A histidine on a helix of CpdA, a bacterial 3',5'-cyclic adenosine monophosphate phosphodiesterase, meets both a helix and a loop of our 64-residue minibinder. What does the surface around it want from a partner?

Target sequence: MIYFTSDTHFCHSNVINLCERPFKSVHHMNNTLIHNWNAYVTKRDEIYILGDFLYRGTGQDANQILHRLNGKKFLIRGNHDKFLNDPEFDTSMFEWVKDYYEMDYQKQKIVMFHYPILEWQGYFRDSIHLYGHVHNASKDPEQLKRLSVLGSRAINVGVDVNNFFPVSINDILRKAQR

Starting binder: MDELFKEFESLSPEESKRVYERLKKAFKEAGSKVVVRPGRKYPAIIMYEDPKDVEIIRKVLEER

The two are predicted to dock like this:
């Protein structure tokens, strides 16, 4: 099975208040995110992380968290993933790290980038765009209105709009048909 | 919460299904904002660690 997530912000205590996340502490947040990830993702599954995985933690914090997370992990870089530059970070925890990725799944093109793209590759051929970055845009009516112009084939996979669970490829395909 | 997560992770597939259905019913009856999903292996849960919600989880796990 293939899963997608974004903007977990592991170790980032301030994100709890900034995004109104239902957690009492960074420890509570990290452990809930890990528990819920592993409830769906097995060691044989793939998961694509569309950036902002960990912020305010060290490379060793990233190693410890990634060791607890199931699955083959692929990172699309966000704007806060500075842990990647920490010499103590084990880069082998990810299968690869890229800024942009296009997947072909059962003849469906899926374009992954940390930011929402207005006109992505294959836009006129019904390709799907996955993004993060904007967190809980539903709390800003003007931002929600601007993002809605992208249509149903542009999908936010961030935890803040997905009940802090990973999103399956089947859920993505279903959402894109609406 | 760490100990409750460990108990969820130890559930058999049969226990996991029963625990999920009982939690879903109990939180709905309590009017709780807790979000529960069945998961593939064990229930996934989002909660603010309210003592009343923690007590509901403990009672359901005792009956698994």
């Amino acid at each position: 099975m293939i899963y997608f997530t974004s903007d977990t912000h592991f170790c980032h205590s301030n994100v709890i208040n900034l995004c109104e996340r239902p957690f009492k502490s960074v420890h509570h947040m990290n452990n809930t995110l890990i528990h819920n990830w592993n409830a769906y993702v097995t060691k044989r599954d793939e998961i694509y992380i569309l950036g902002d995985f960990l912020y305010r933690g060290t490379g060793q914090d990233a190693n410890q968290i990634l060791h607890r997370l199931n699955g083959k992990k692929f990172l699309i870089r966000g704007n806060h993933d500075k842990f990647l530059n920490d010499p103590e970070f084990d880069t082998s925890m990810f299968e690869w790290v890229k800024d942009y990725y296009e997947m072909d799944y059962q003849k469906q093109k899926i374009v992954m980038f940390h930011y929402p793209i207005l006109e992505w590759q294959g836009y006129f051929r019904d390709s799907i765009h996955l993004y993060g970055h904007v967190h809980n845009a539903s709390k800003d009516p003007e931002q929600l209105k601007r993002l809605s112009v992208l249509g149903s084939r542009a999908i936010n996979v961030g935890v803040d709009v997905n009940n802090f669970f990973p999103v399956s490829i089947n859920d993505i395909l279903r959402k894109a048909q609406r | 919460m760490d100990e409750l997560f460990k108990e969820f992770e130890s559930l058999s597939p049969e226990e996991s299904k029963r625990v999920y259905e009982r939690l879903k019913k109990a939180f709905k009856e309590a009017g709780s904002k807790v979000v529960v999903r069945p998961g593939r292996k064990y229930p996934a849960i989002i909660m603010y660690e309210d003592p009343k919600d923690v007590e509901i989880i403990r009672k359901v796990l005792e009956e698994r």

Every structure and outcome here is a computed prediction, untested by experiment. Substitutions are always in the binder, and the residues they contact belong to the target. Each mutant is made from the best design so far and replaces it only by improving on it.

## Mutant 1

Binder Tyr42 lies against target His35, Asn38 and Ala39, and Ile46 against Pro22, Phe23, Phe164 and Phe165. Is the p.Tyr42Val, p.Ile46Phe mutant predicted to bind worse than the start?

Result: Yes, far worse. It cannot be placed reliably on the target, and either substitution could be responsible.

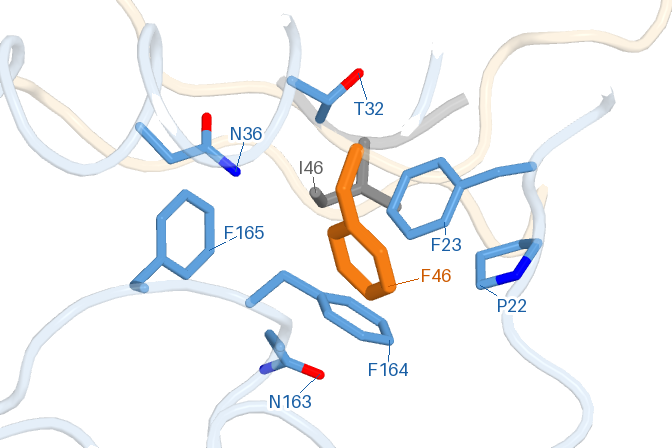
Binder p.Ile46Phe, old side chain gray and new orange, with target residues including Pro22, Phe23 and Phe164 in blue. Throughout, dashed lines are the polar contacts of just the one model drawn; the discussion ignores those that don't recur across predictions.

## Mutant 2

Binder Phe5 touches target Asn31, Thr32 and His35, while Ile46 occupies the proline and phenylalanine patch. What happens to predicted binding with p.Phe5Leu and p.Ile46Val?

Result: It improves, and both are kept. Leu5 gives up Thr32, Val46 retains the patch, and binder Glu9 now also rests against His35. Smaller hydrophobic side chains may let the binder settle more comfortably.

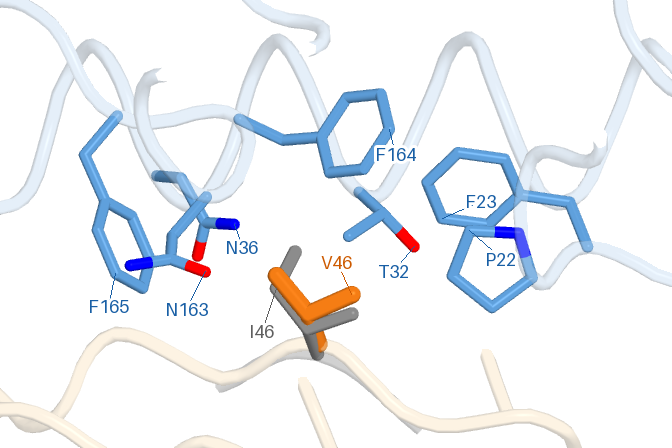
Binder p.Ile46Val with target Pro22, Phe23, Phe164 and Phe165.

## Mutant 3

Binder Arg40 hydrogen-bonds to target Tyr3 and forms a salt bridge with Asp45; Lys41 bonds backbone to backbone with Ala39. Are p.Arg40Lys and p.Lys41Gly likely to make the binder stickier?

Result: No, it is predicted to be less sticky. Lys40 keeps arginine's contacts, but Gly41 only grazes Ala39. Glycine's flexibility may loosen the loop.

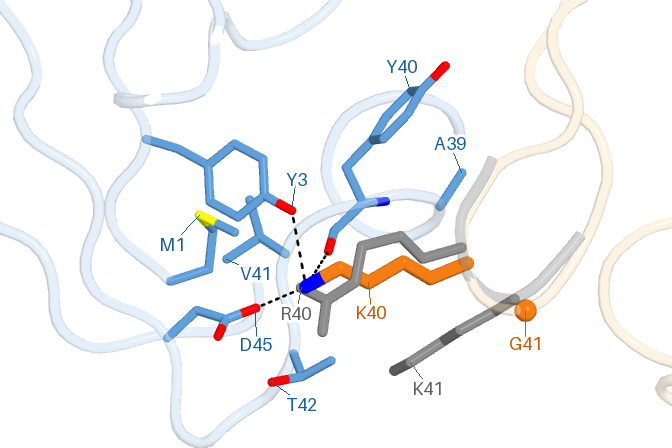
Binder p.Arg40Lys and p.Lys41Gly with target Tyr3, Ala39 and Asp45.

## Mutant 4

Binder Leu5 touches target Asn31 and His35, Ala44 touches Asn36 and Phe165, and Tyr48 touches Pro22 and Lys24. Do p.Leu5Ile, p.Ala44Tyr and p.Tyr48Val worsen modelled binding?

Result: Yes, greatly. No dependable binding arrangement emerges. Tyrosine may be too bulky for alanine's place on the strand, though it is not tested alone.

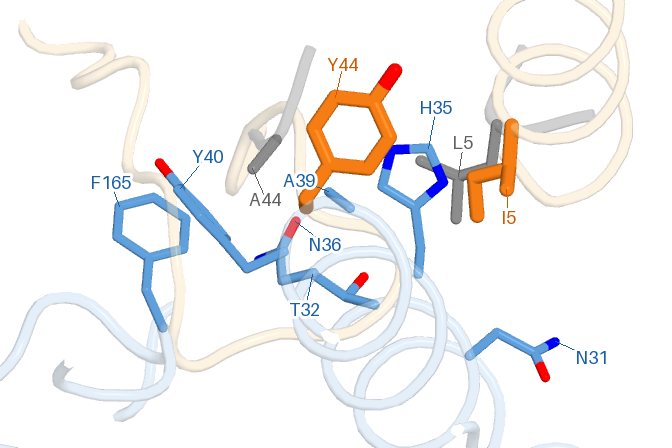
Binder p.Ala44Tyr and p.Leu5Ile overlaid on the earlier pose, with target Asn31, His35 and Asn36.

## Mutant 5

Binder Asp2 hydrogen-bonds to target His27 and Asn31, Phe8 leans on His35, and Ile45's backbone bonds to Asn36. What happens with p.Asp2Asn, p.Phe8Ser and p.Ile45Tyr?

Result: Predicted binding gets much weaker. Placement becomes uncertain; losing the ring against His35 is one possible cause.

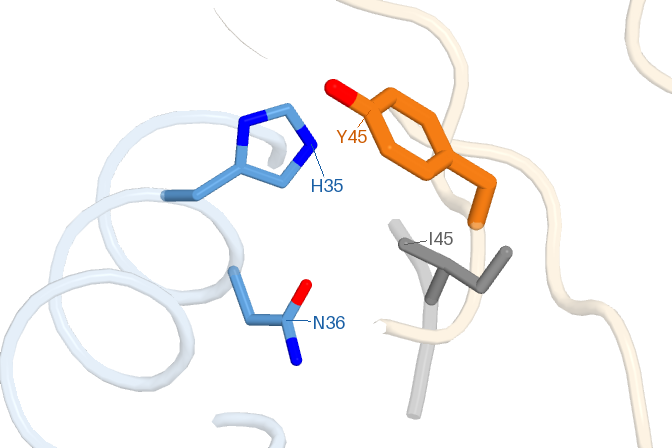
Binder p.Ile45Tyr overlaid on the earlier pose, with target His35 and Asn36.

## Mutant 6

Binder Asp2 still bonds to target His27 and Asn31, Arg37 rests on Phe165, and Arg40 reaches Tyr3 and Asp45. Are p.Asp2Glu, p.Arg37Lys and p.Arg40Lys likely to make the binder stickier?

Result: Yes, it is predicted to be stickier, and all three carry forward. Glu2 keeps His27, Lys37 keeps Phe165, and binder Met47's backbone gains a bond to His28. Yet the links to Asn31, Tyr3 and Asp45 disappear, so the contacts do not readily explain the gain.

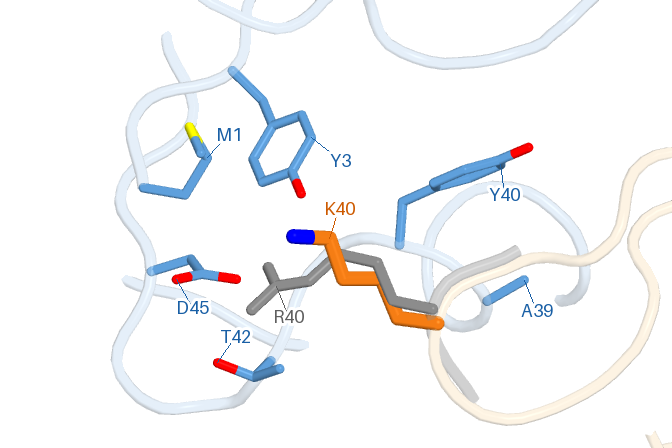
Binder p.Arg40Lys with target Tyr3, Tyr40 and Asp45.

## Mutant 7

Binder Lys40 contacts target Ala39 and Tyr40, while Tyr48 covers Pro22, Phe23 and Lys24. Is the p.Lys40Arg, p.Tyr48Phe mutant expected to bind worse than the best design so far?

Result: Yes, far worse. Arg40 recovers Tyr3 and Asp45, but Phe48 retains only Pro22. Tyrosine's hydroxyl may help position the ring.

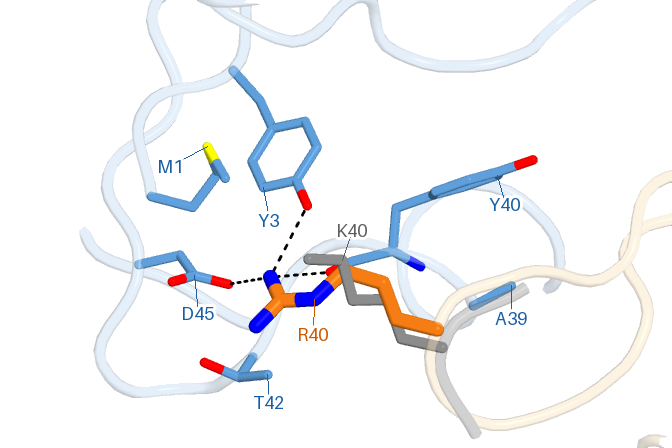
Binder p.Lys40Arg with target Tyr3, Tyr40 and Asp45.

## Mutant 8

Binder Glu2 hydrogen-bonds to target His27, and Tyr42 to the backbone of His35 and Ala39. What happens if we choose p.Glu2Asp and p.Tyr42Met?

Result: Computed binding weakens sharply, with no trustworthy placement. Earlier designs accommodate Asp2, so suspicion falls on methionine, which lacks tyrosine's ring and hydroxyl.

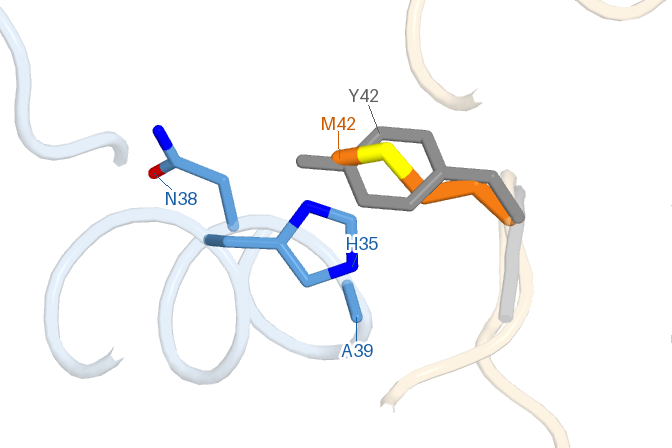
Binder p.Tyr42Met with target His35, Asn38 and Ala39.

## Mutant 9

Binder Leu4, on the first helix, has no consistent target contact; Lys40 meets Ala39 and Tyr40. Should p.Leu4Tyr and p.Lys40Arg make the binder stickier?

Result: Yes, predicted binding strengthens, and both are kept. Arg40 regains its bonds to Tyr3, Asp45 and the Tyr40 backbone. Tyr4 only brushes target His28, which gains packing from binder Glu2 and Glu49 and loses it from binder Met1. Either substitution may contribute, and p.Tyr48Phe now looks the likelier problem in mutant 7.

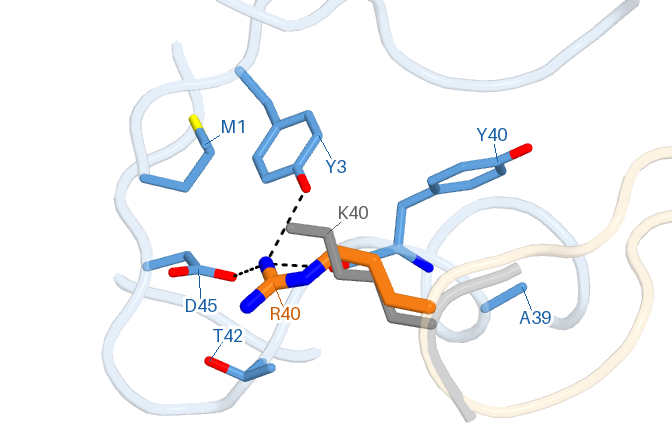
Binder p.Lys40Arg with target Tyr3, Ala39, Tyr40 and Asp45.

## Mutant 10

Binder Glu2 touches target His28, Glu9 bonds to and rests against His35, and Val46 meets Pro22, Phe23 and Phe164. Do p.Glu2Asp, p.Glu9Arg and p.Val46Thr worsen predicted binding?

Result: Yes, by a wide margin. Asp2 bonds to Asn31 and Thr46 to the Asn163 backbone, while Arg9 keeps only the hydrogen bond to His35. The new bonds may not repay lost packing and a hydroxyl in a greasy patch.

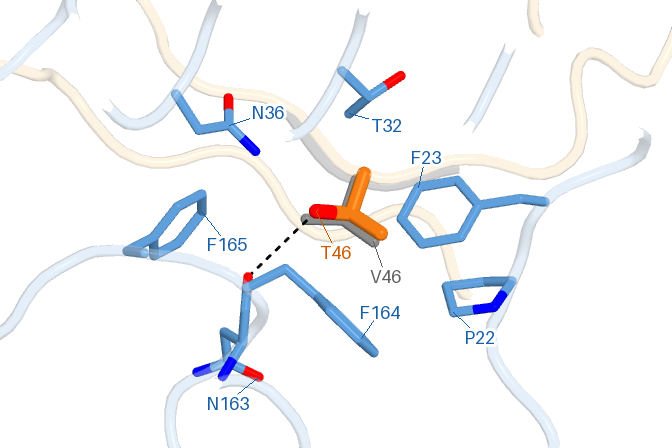
Binder p.Val46Thr with target Pro22, Phe23, Asn163 and Phe164.

## Mutant 11

Binder Arg40 pairs with target Asp45, and Ala44 sits against Asn36. What happens with p.Arg40Trp and p.Ala44Thr?

Result: Modelled binding gets far weaker, and the binder's position is unresolved. Tryptophan cannot form the salt bridge, and branched threonine may crowd Asn36.

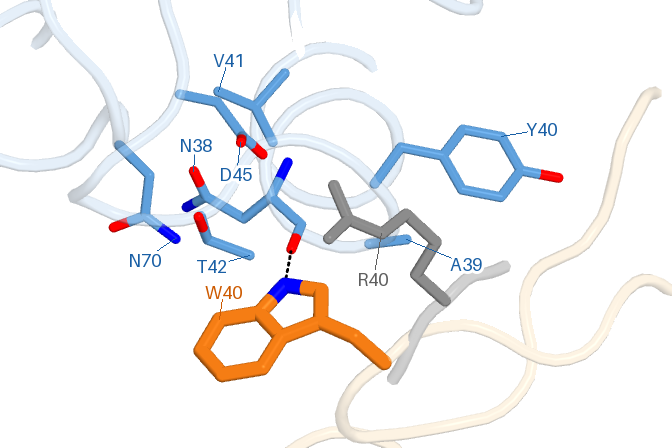
Binder p.Arg40Trp with target Ala39, Tyr40 and Asp45.

## Mutant 12

Binder Met1 skims target His27, Asn31 and Arg68; Tyr42 grips His35, Asn38 and Ala39. Are p.Met1Thr and p.Tyr42Thr likely to tighten binding?

Result: No, it is predicted to be much weaker. Thr1 has no lasting contact, and Thr42 loses Asn38 and tyrosine's hydrogen bonds. Those losses probably outweigh binder Glu2's new bond to the His28 backbone.

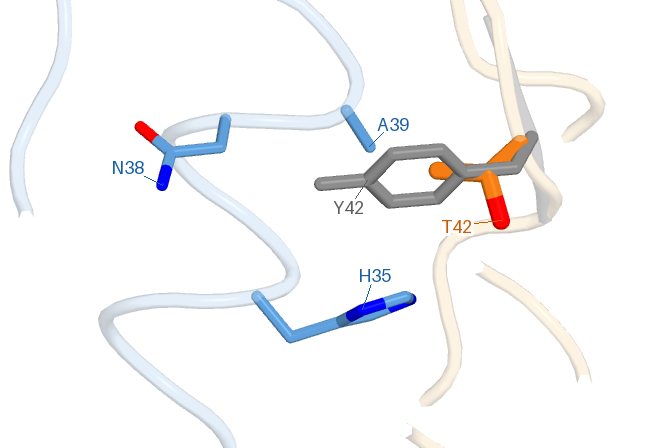
Binder p.Tyr42Thr with target His35, Asn38 and Ala39.

## Mutant 13

Binder Glu2 rests on target His28, while Met47 lightly contacts Pro22, Phe23 and His28. Is the p.Glu2Asp, p.Met47Val mutant predicted to bind worse?

Result: Yes, far worse. Asp2 adds a bond to Asn31, but binder Val46 and Tyr48 both lose Phe23, and Tyr48 also loses Lys24. Valine's branching may displace its neighbours.

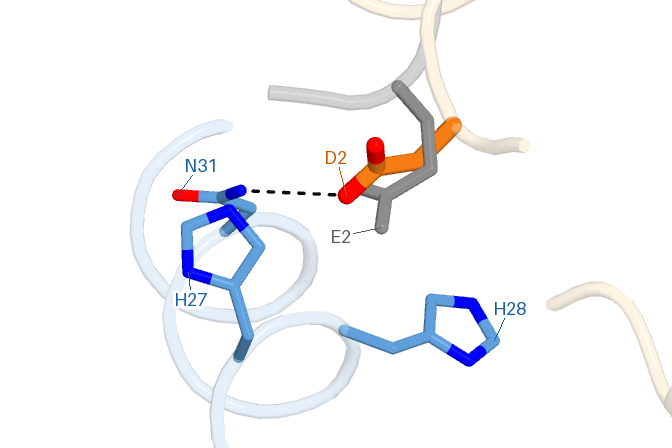
Binder p.Glu2Asp with target His27, His28 and Asn31.

## Mutant 14

Binder Glu9 and Tyr42 both engage target His35, and Ile45's backbone bonds to Asn36. What happens with p.Glu9His, p.Tyr42Asn and p.Ile45Ser?

Result: Predicted binding falls steeply, leaving no reliable arrangement. This fits the other replacements of Tyr42, although any of the three could contribute.

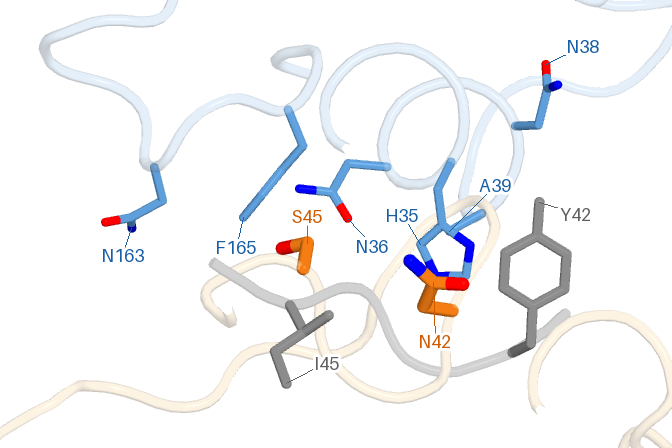
Binder p.Tyr42Asn and p.Ile45Ser overlaid on the earlier pose, with target His35, Asn36 and Ala39.

## Mutant 15

Binder Met1 skims target His27, Asn31 and Arg68, Glu2 touches His28, and Gly39 grazes Ala39 and Tyr40. Should p.Met1Thr, p.Glu2Asn and p.Gly39Phe make the binder stickier?

Result: No, it is expected to be far less sticky. There are no dependable contacts to explain why; perhaps the loop needs a backbone shape that glycine allows.

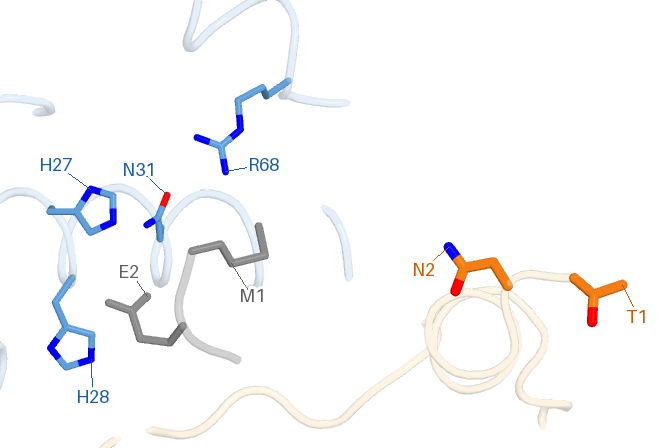
Binder p.Glu2Asn and p.Met1Thr overlaid on the earlier pose, with target His27, His28, Asn31 and Arg68.

## Mutant 16

Binder Lys37 lies on target Phe165, Ala44 on Asn36, and Val46 in the hydrophobic patch. Do p.Lys37Gly, p.Ala44Ile and p.Val46Phe worsen computed binding?

Result: Yes, severely, and no convincing placement remains. As in mutants 1, 4 and 11, larger side chains at 44 or 46 may push the strand off the target.

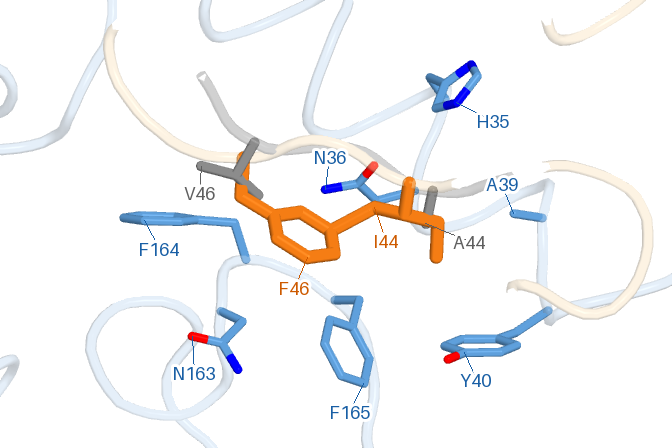
Binder p.Val46Phe and p.Ala44Ile with target Asn36, Phe164 and Phe165.

## What does this target want?

Mutant 9 is the best design overall, predicted to bind far better than the start through a confidently modelled interface. It carries p.Asp2Glu, p.Leu4Tyr, p.Phe5Leu, p.Arg37Lys and p.Ile46Val, with Arg40 restored.

Final binder: MEEYLKEFESLSPEESKRVYERLKKAFKEAGSKVVVKPGRKYPAIVMYEDPKDVEIIRKVLEER

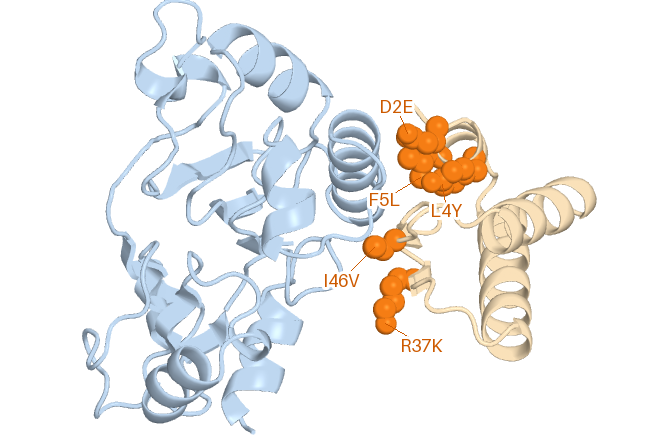
The final complex, target pale blue and binder pale orange, with side chains that differ from the start as orange spheres.

Substitutions always come in groups here, so lessons about single positions are inferences. Along the target helix bearing His35, the predictions favor binder Tyr42 for both packing and hydrogen bonding, supported by hydrophobic Leu5 and Phe8 and by Glu9. They favor a positive side chain at binder position 40, where arginine reaches target Tyr3 and Asp45 more consistently than lysine, and glutamate at position 2 near target His28.

Around target Pro22 and Phe23, they favor compact, nonpolar Val46 and Tyr48 with its hydroxyl. Backbone hydrogen bonds from binder residues 40, 41, 43 and 45 appear to need an undisturbed loop and strand, so keep Gly39, Lys41 and small Ala44. On these predictions, avoid replacing Tyr42, putting an aromatic or polar residue at 46, or introducing valine at 47.